Engineer: The target is a putative quinol monooxygenase from Vibrio: MYAVIVNFDIVPDEFDAFLPQMKANANASLQEPQCEQFDVCWNEGENTVFLYELYHSEEAFQFHLETAHFKHFNETTHHMISGKRITCFSQVHQNTRSDNS

The starting binder is a nanobody, numbered sequentially along its chain rather than by an antibody scheme: QVQLVESGGGLVQAGGSLRLSCTASGRTSGIISTAWFRQAPGKEREFLATVYSYRGSTYYMDSVKGRFTISRDKGKNTVYLQMDSLKPEDTAVYYCTAERIDGNYEEYWGQGTQVTVSS

Predicted structure:
Amino acid sequence: MYAVIVNFDIVPDEFDAFLPQMKANANASLQEPQCEQFDVCWNEGENTVFLYELYHSEEAFQFHLETAHFKHFNETTHHMISGKRITCFSQVHQNTRSDNS
Amino acid sequence: QVQLVESGGGLVQAGGSLRLSCTASGRTSGIISTAWFRQAPGKEREFLATVYSYRGSTYYMDSVKGRFTISRDKGKNTVYLQMDSLKPEDTAVYYCTAERIDGNYEEYWGQGTQVTVSS
């Protein structure tokens, strides 16, 4: 497993336009065979968005960066972002509830 | 550390062509993408195009699609921007950028190269 942590600072006037674009990218990313998890987190009134992304491998993350939905997200949102920080982890103790539903 | 050096800028007439080069040196392993931006006087930086290191796929903004081509020479750590059908509106400082991930995200910028397109 390969974990990717992303923190976005968003231009305040762009936050309401950014969030739907981010959610659409997250939904499409979860359809990638090698993307295990893609969570979008934020607090109301703060112009920041946090992502937790989990891939089967570093190669799966590299594949994600070259998908059509990621490229579209990048095209439509790059001017909305005032700051971006990414940290990756190659070791993951994945701890998820075992009962499925 | 990664250093990026742009070259190939200059003065060209409208309708002409230029090829920009961006050469990376230093700790270049872990570079995941190389991109071109530009900034015209009094305007914000504008993203133009990216080439990705894993499969070499590319991405272009609509404003330059069909006129600009980004490419990579793997053996020389060099990325090119071929600019065709240049317009006066393309006049700007052109910056090369690289994203590198080796546990942490790092972003590197070159010093820029001036492109001037005369009418």

Where does it sit?

Analyst: On a helical stretch of the target, from E58 to H78, and the nearby strand from K84 to C88. The binder's CDR2 lies against the helical part, while CDR3 pairs backbone to backbone with the strand and adds a salt bridge from binder E99 to target K84. All structures and binding effects here are model predictions, not measurements.

Engineer: The first round makes three CDR2 swaps, Y52D, Y54K and S57D. What happens?

Analyst: Predicted affinity is lower. In the starting binder, Y52 rests against target L65 and E66, Y54 against E59 and Q62, and S57 hydrogen-bonds to E66 and K71. The variant has no reliable pose, so its contacts are unknown. Putting two aspartates near target E66 may cause repulsion.

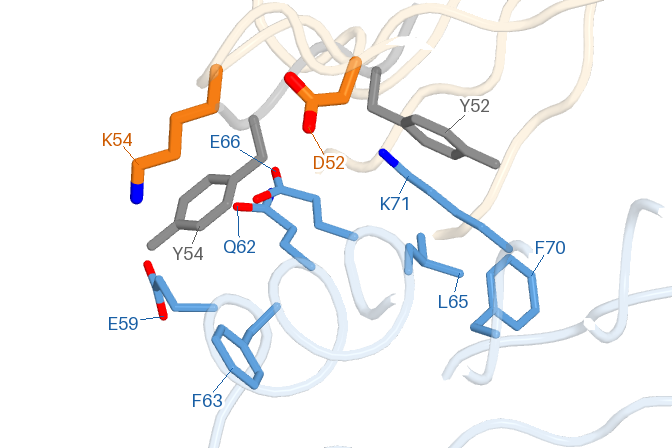
Binder swaps Y52D and Y54K near target E59, Q62, L65 and E66, with old side chains gray, new ones orange and target residues blue. Throughout, dashed lines are the polar contacts of just the one model drawn; the text goes by what most predictions agree on, which may be fewer bonds.

Engineer: What about G56K with S57F, in the same loop?

Analyst: That is a poorer predicted binder, so the starting design remains the current lead. Binder G56 only grazes target E66, but phenylalanine at 57 cannot make serine's side-chain hydrogen bonds. Replacing glycine may also restrict the loop. Both are inferences, as the model cannot place the variant with confidence.

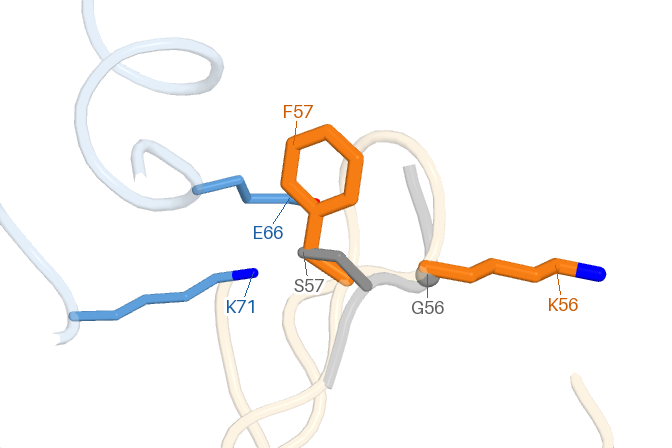
Binder swaps S57F and G56K, laid onto the earlier pose, beside target E66 and K71.

Engineer: And Y54R with R55S, also in CDR2?

Analyst: The predicted effect is negative. The pair removes the binder ring lying against target E59 and Q62, and alters position 55, whose backbone hydrogen-bonds to target E66. Arginine looks a reasonable partner for those glutamates, but no dependable pose emerges, and the contacts don't explain the loss.

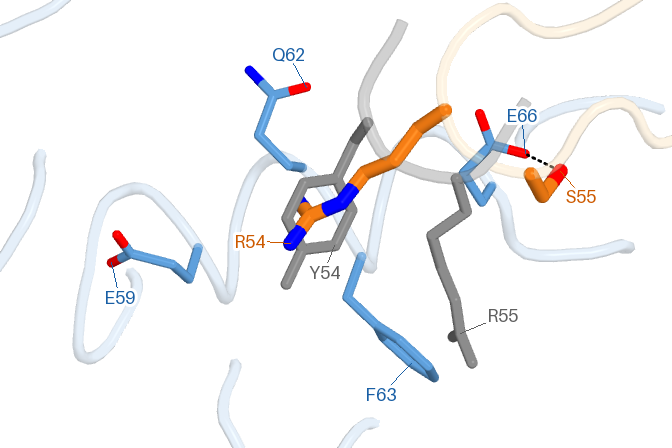
Binder swaps Y54R and R55S near target E59, Q62, F63 and E66.

Engineer: Next comes Y59R in CDR2 with N104D in CDR3.

Analyst: Predicted affinity falls. Binder Y59 lies on target K71 and E75, whereas N104 hardly reaches target I86 and T87. Arginine could suit the glutamate but would also bring positive charge near the lysine. With the new pose uncertain, losing the ring is only one possible cause.

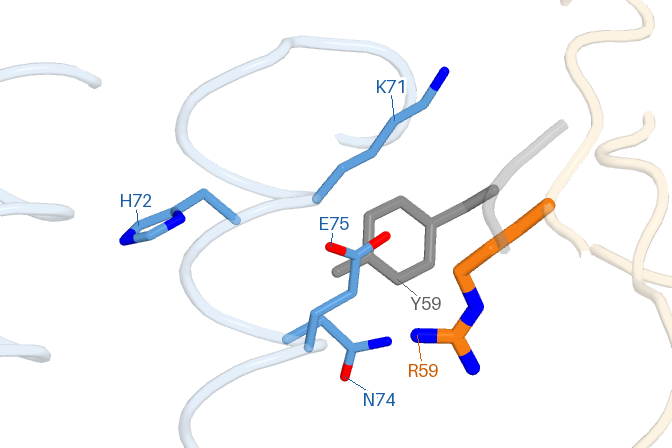
Binder swap Y59R beside target K71, N74 and E75.

Engineer: How do I101M and Y105Q fare, both in CDR3?

Analyst: They make a poorer predicted binder, with no settled placement. Binder I101 nestles against target F61 and C88. Binder Y105 covers target K84 and I86 and forms a backbone hydrogen bond with I86. Methionine and glutamine could keep the backbone pairing, but these flexible side chains may fit the surface less well than a branched one and a ring.

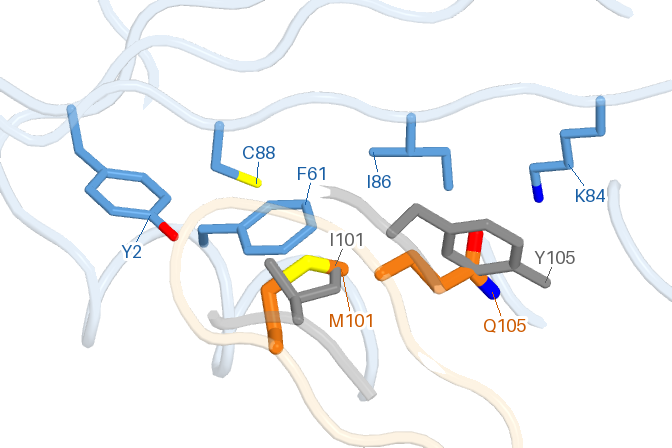
Binder swaps I101M and Y105Q near target F61, K84, I86 and C88.

Engineer: Suppose Y59R comes with R55V instead, keeping both swaps in CDR2?

Analyst: Again the predicted effect is negative, and the pose is unresolved. The binder gives up its ring on target K71 and E75, and branched valine might disturb the backbone bond from position 55 to target E66. Two losses sharing Y59R cast suspicion on it, though neither isolates it.

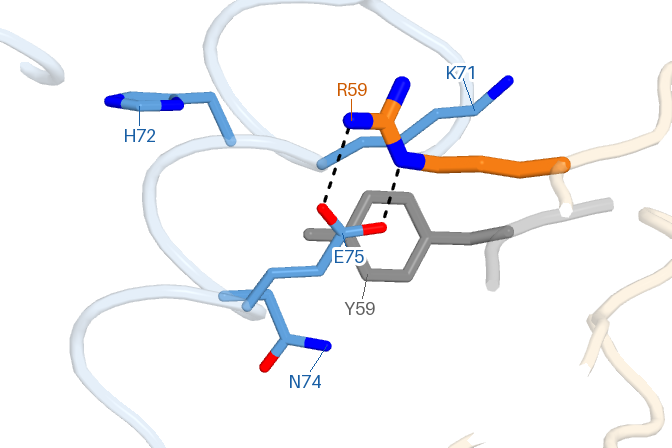
Binder swap Y59R near target K71, H72 and E75.

Engineer: What do Y52F and R55D in CDR2 do together with G103D in CDR3?

Analyst: They lower predicted affinity. Phenylalanine keeps the ring that meets target L65 and E66 but drops its hydroxyl. Aspartates replace binder R55, whose backbone bonds to target E66, and G103, whose backbone pairs with target C88. Extra negative charge may suit this glutamate-rich site badly, but there is no trustworthy pose to check.

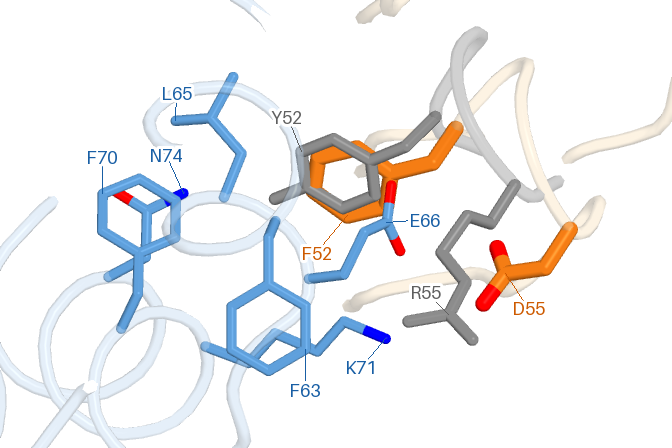
Binder swaps Y52F and R55D near target L65, E66 and K71.

Engineer: Then Y59F in CDR2 with N104Y in CDR3?

Analyst: Predicted affinity is higher, and this becomes the current lead. Binder F59 lies on target K71 and E75 just as tyrosine does. Binder Y104 now rests on target T87, which asparagine scarcely reaches. The larger ring plausibly buries more of the strand, although the two swaps cannot be credited separately.

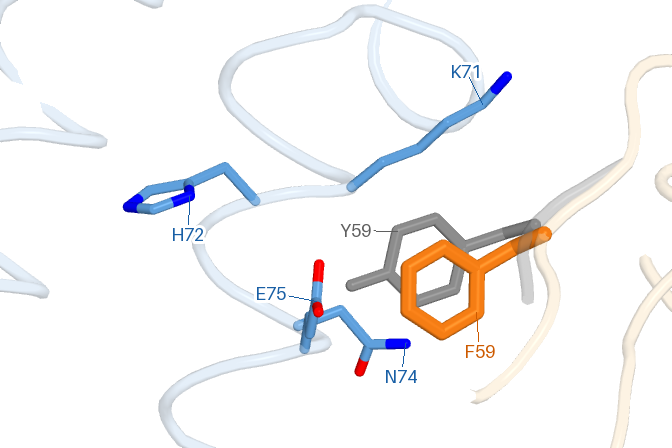
Binder swap Y59F beside target K71 and E75.

Engineer: On that lead, what about Y52A and Y54F in CDR2?

Analyst: The result is a poorer predicted binder. In the current lead, Y52 leans on target E66 and K71, while Y54 touches target E59, Q62 and F63 and bonds to E66 through its backbone. Alanine removes a whole ring and phenylalanine only a hydroxyl, so position 52 is the likelier cause, though the variant's placement is unclear.

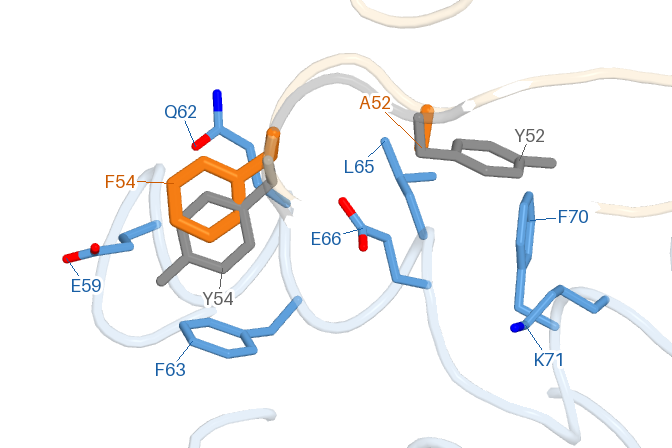
Binder swaps Y54F and Y52A near target E59, Q62, E66 and K71.

Engineer: And Y52R with S57D, again in CDR2?

Analyst: Predicted affinity is far lower, with no credible pose. The binder loses the ring against target E66 and K71, and the serine that hydrogen-bonds to E66. Arginine near the target's lysine and aspartate near its glutamate could each meet a like charge.

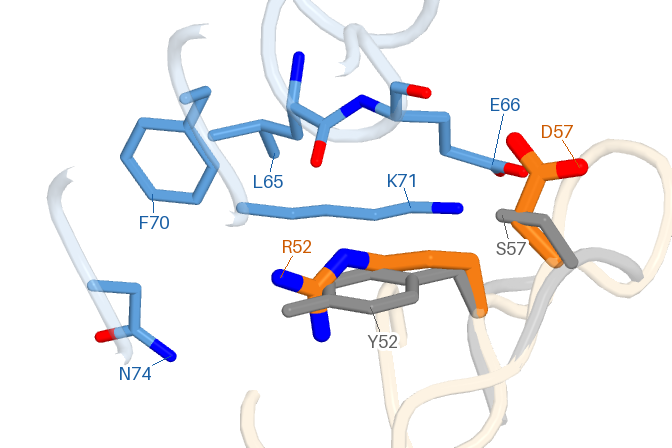
Binder swaps Y52R and S57D, laid onto the earlier pose, near target L65, E66 and K71.

Engineer: Y54R and R55S return, now with G103K in CDR3. What comes of that?

Analyst: This is a better predicted binder and takes over as the current lead. Binder R54 forms a salt bridge with target E59 and lies along Q62 and E66, giving up tyrosine's contact with F63 and backbone bond to E66. Binder S55 hydrogen-bonds to target E66, replacing arginine's backbone bond and its contact with F63. Binder K103 keeps the backbone pairing with target C88.

Elsewhere, binder Y52 leaves target E66 and gains a hydrogen bond to E75, S57 loses its bond to E66, and I101 loses contact with target I86. The salt bridge is an appealing explanation, but the same CDR2 pair loses on the starting design. Its value apparently depends on K103, the earlier F59 and Y104, or some combination.

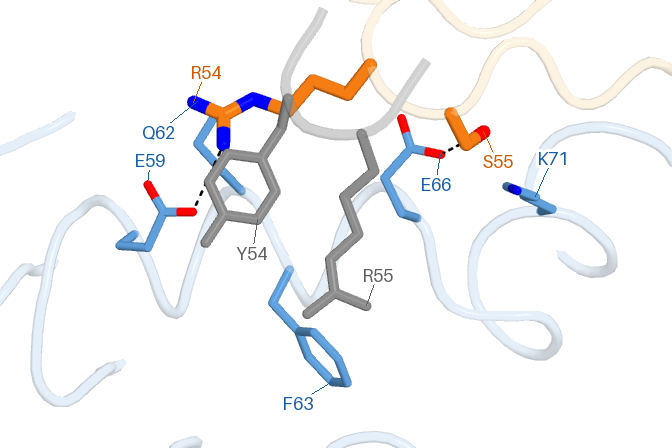
Binder swaps Y54R and R55S near target E59, Q62, F63 and E66.

Engineer: What follows from I32F in CDR1, S55T in CDR2 and Y105H in CDR3?

Analyst: A large drop in predicted affinity. Binder I32 touches target L65, S55 bonds to E66, and Y105 covers K84 and I86. Phenylalanine and threonine add bulk that may not fit, while histidine offers a smaller, more polar ring. Without a firm pose, the blame can't be divided.

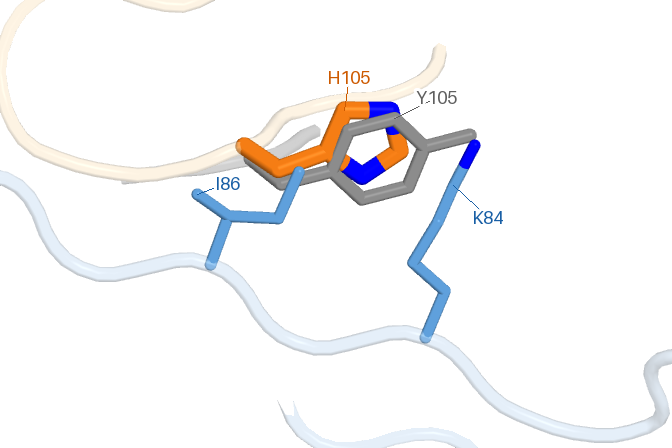
Binder swap Y105H beside target K84 and I86.

Engineer: What if Y105H is paired with S57N in CDR2?

Analyst: The predicted effect is strongly negative here too. Binder S57 now hydrogen-bonds to target K71, and asparagine, though polar, may be too long to copy it. The model offers no convincing placement. Every replacement of binder Y105 so far accompanies a loss, suggesting that its cover over target K84 and I86 matters.

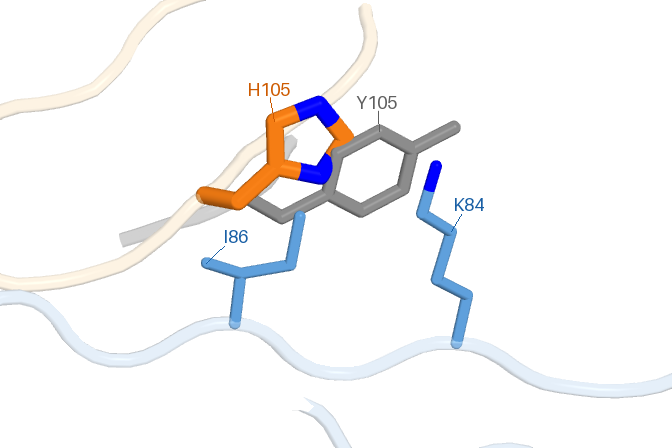
Binder swap Y105H against target K84 and I86.

Engineer: How about S57W in CDR2 with E107T in CDR3?

Analyst: That gives a much poorer predicted binder, whose pose is in doubt. Binder E107 has no lasting contact with the target, while tryptophan at 57 replaces the small hydroxyl bonded to target K71 with a very bulky ring. Crowding is plausible, though E107T could affect its own loop.

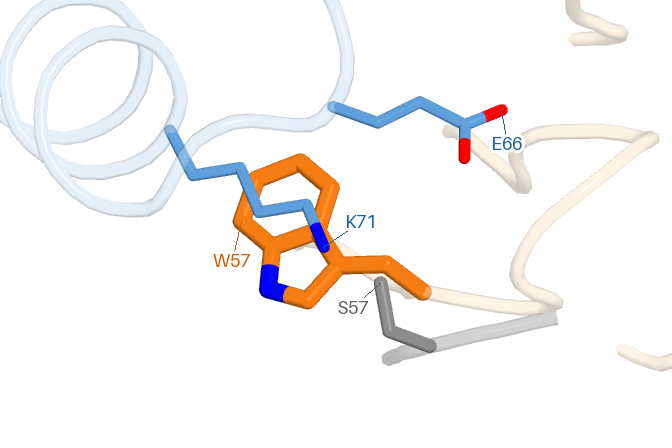
Binder swap S57W near target E66 and K71.

Engineer: And S53N in CDR2 with Y104L in CDR3?

Analyst: Predicted affinity is much lower. Binder S53 only brushes target E66, so asparagine there might act through loop shape. Leucine at 104 stays hydrophobic but lacks the flat ring that rests on target T87. Either could matter, and the new contacts can't be established.

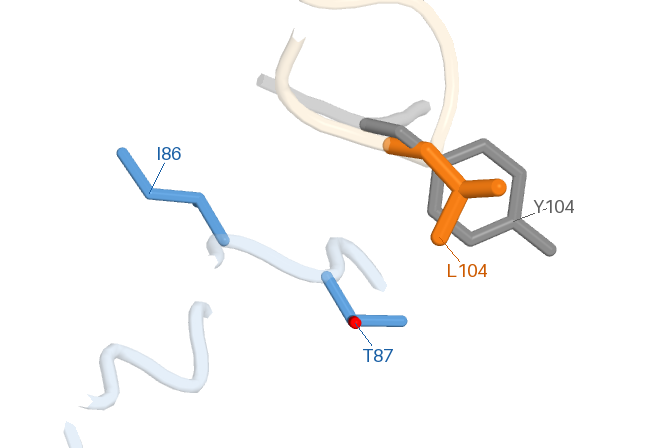
Binder swap Y104L beside target I86 and T87.

Engineer: What about S33T in CDR1 with F59Y, restoring that CDR2 tyrosine?

Analyst: The predicted effect is positive, and both swaps enter the current lead. Binder position 33 makes no consistent target contact as serine or threonine, and either ring at 59 lies on target E75. The contacts don't explain this gain.

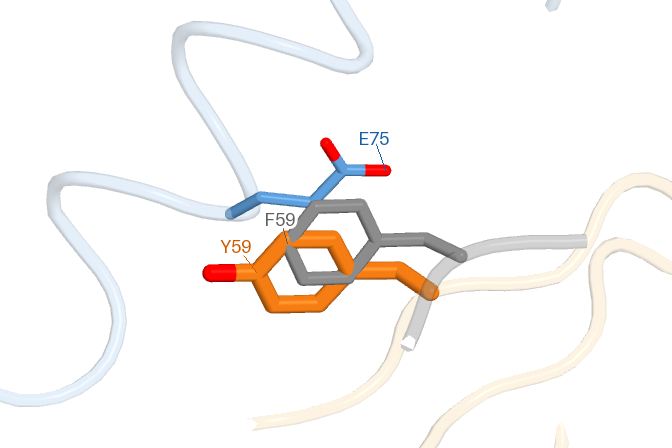
Binder swap F59Y beside target E75.

Engineer: Which design comes out best overall?

Analyst: That last one, a far better predicted binder than the start, though confidence in its interface is only moderate. It carries S33T, Y54R, R55S, G103K and N104Y: QVQLVESGGGLVQAGGSLRLSCTASGRTSGIITTAWFRQAPGKEREFLATVYSRSGSTYYMDSVKGRFTISRDKGKNTVYLQMDSLKPEDTAVYYCTAERIDKYYEEYWGQGTQVTVSS

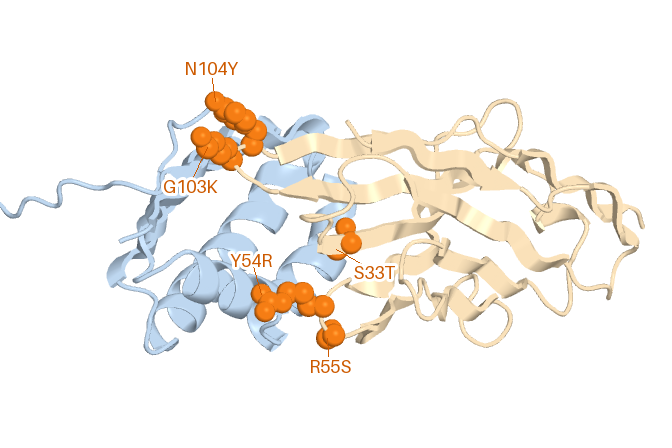
The whole final complex, with the target pale blue, the binder pale orange and side chains that differ from the start as orange spheres.

Engineer: So what does this target want from a binder?

Analyst: Along the helical part, the predictions favor binder Y52, lying on target K71 and hydrogen-bonding to N74 and E75, and an aromatic ring at 59 over target E75. They favor small hydroxyl side chains at 55 and 57, for target E66 and K71. Binder R54 reaches target E59, but R54 and S55 come out ahead only alongside K103 and Y104. Binder I32 on target L65 and framework F47 on target H78 add further packing.

Along the strand, they favor keeping the backbone pairing of binder 103 and 105 with target C88 and I86, with tyrosines at 104 and 105 covering target T87, K84 and I86. Binder I101 supplies hydrophobic contact with target F61, and E99 the salt bridge to target K84.

The predictions disfavor replacing binder Y52 or Y105, enlarging S57, putting arginine at 59, and adding aspartates at the interface, where binder D102 already sits near the like charge of target E58. Since every round combines swaps, these preferences are inferred from patterns rather than from any single residue tested alone.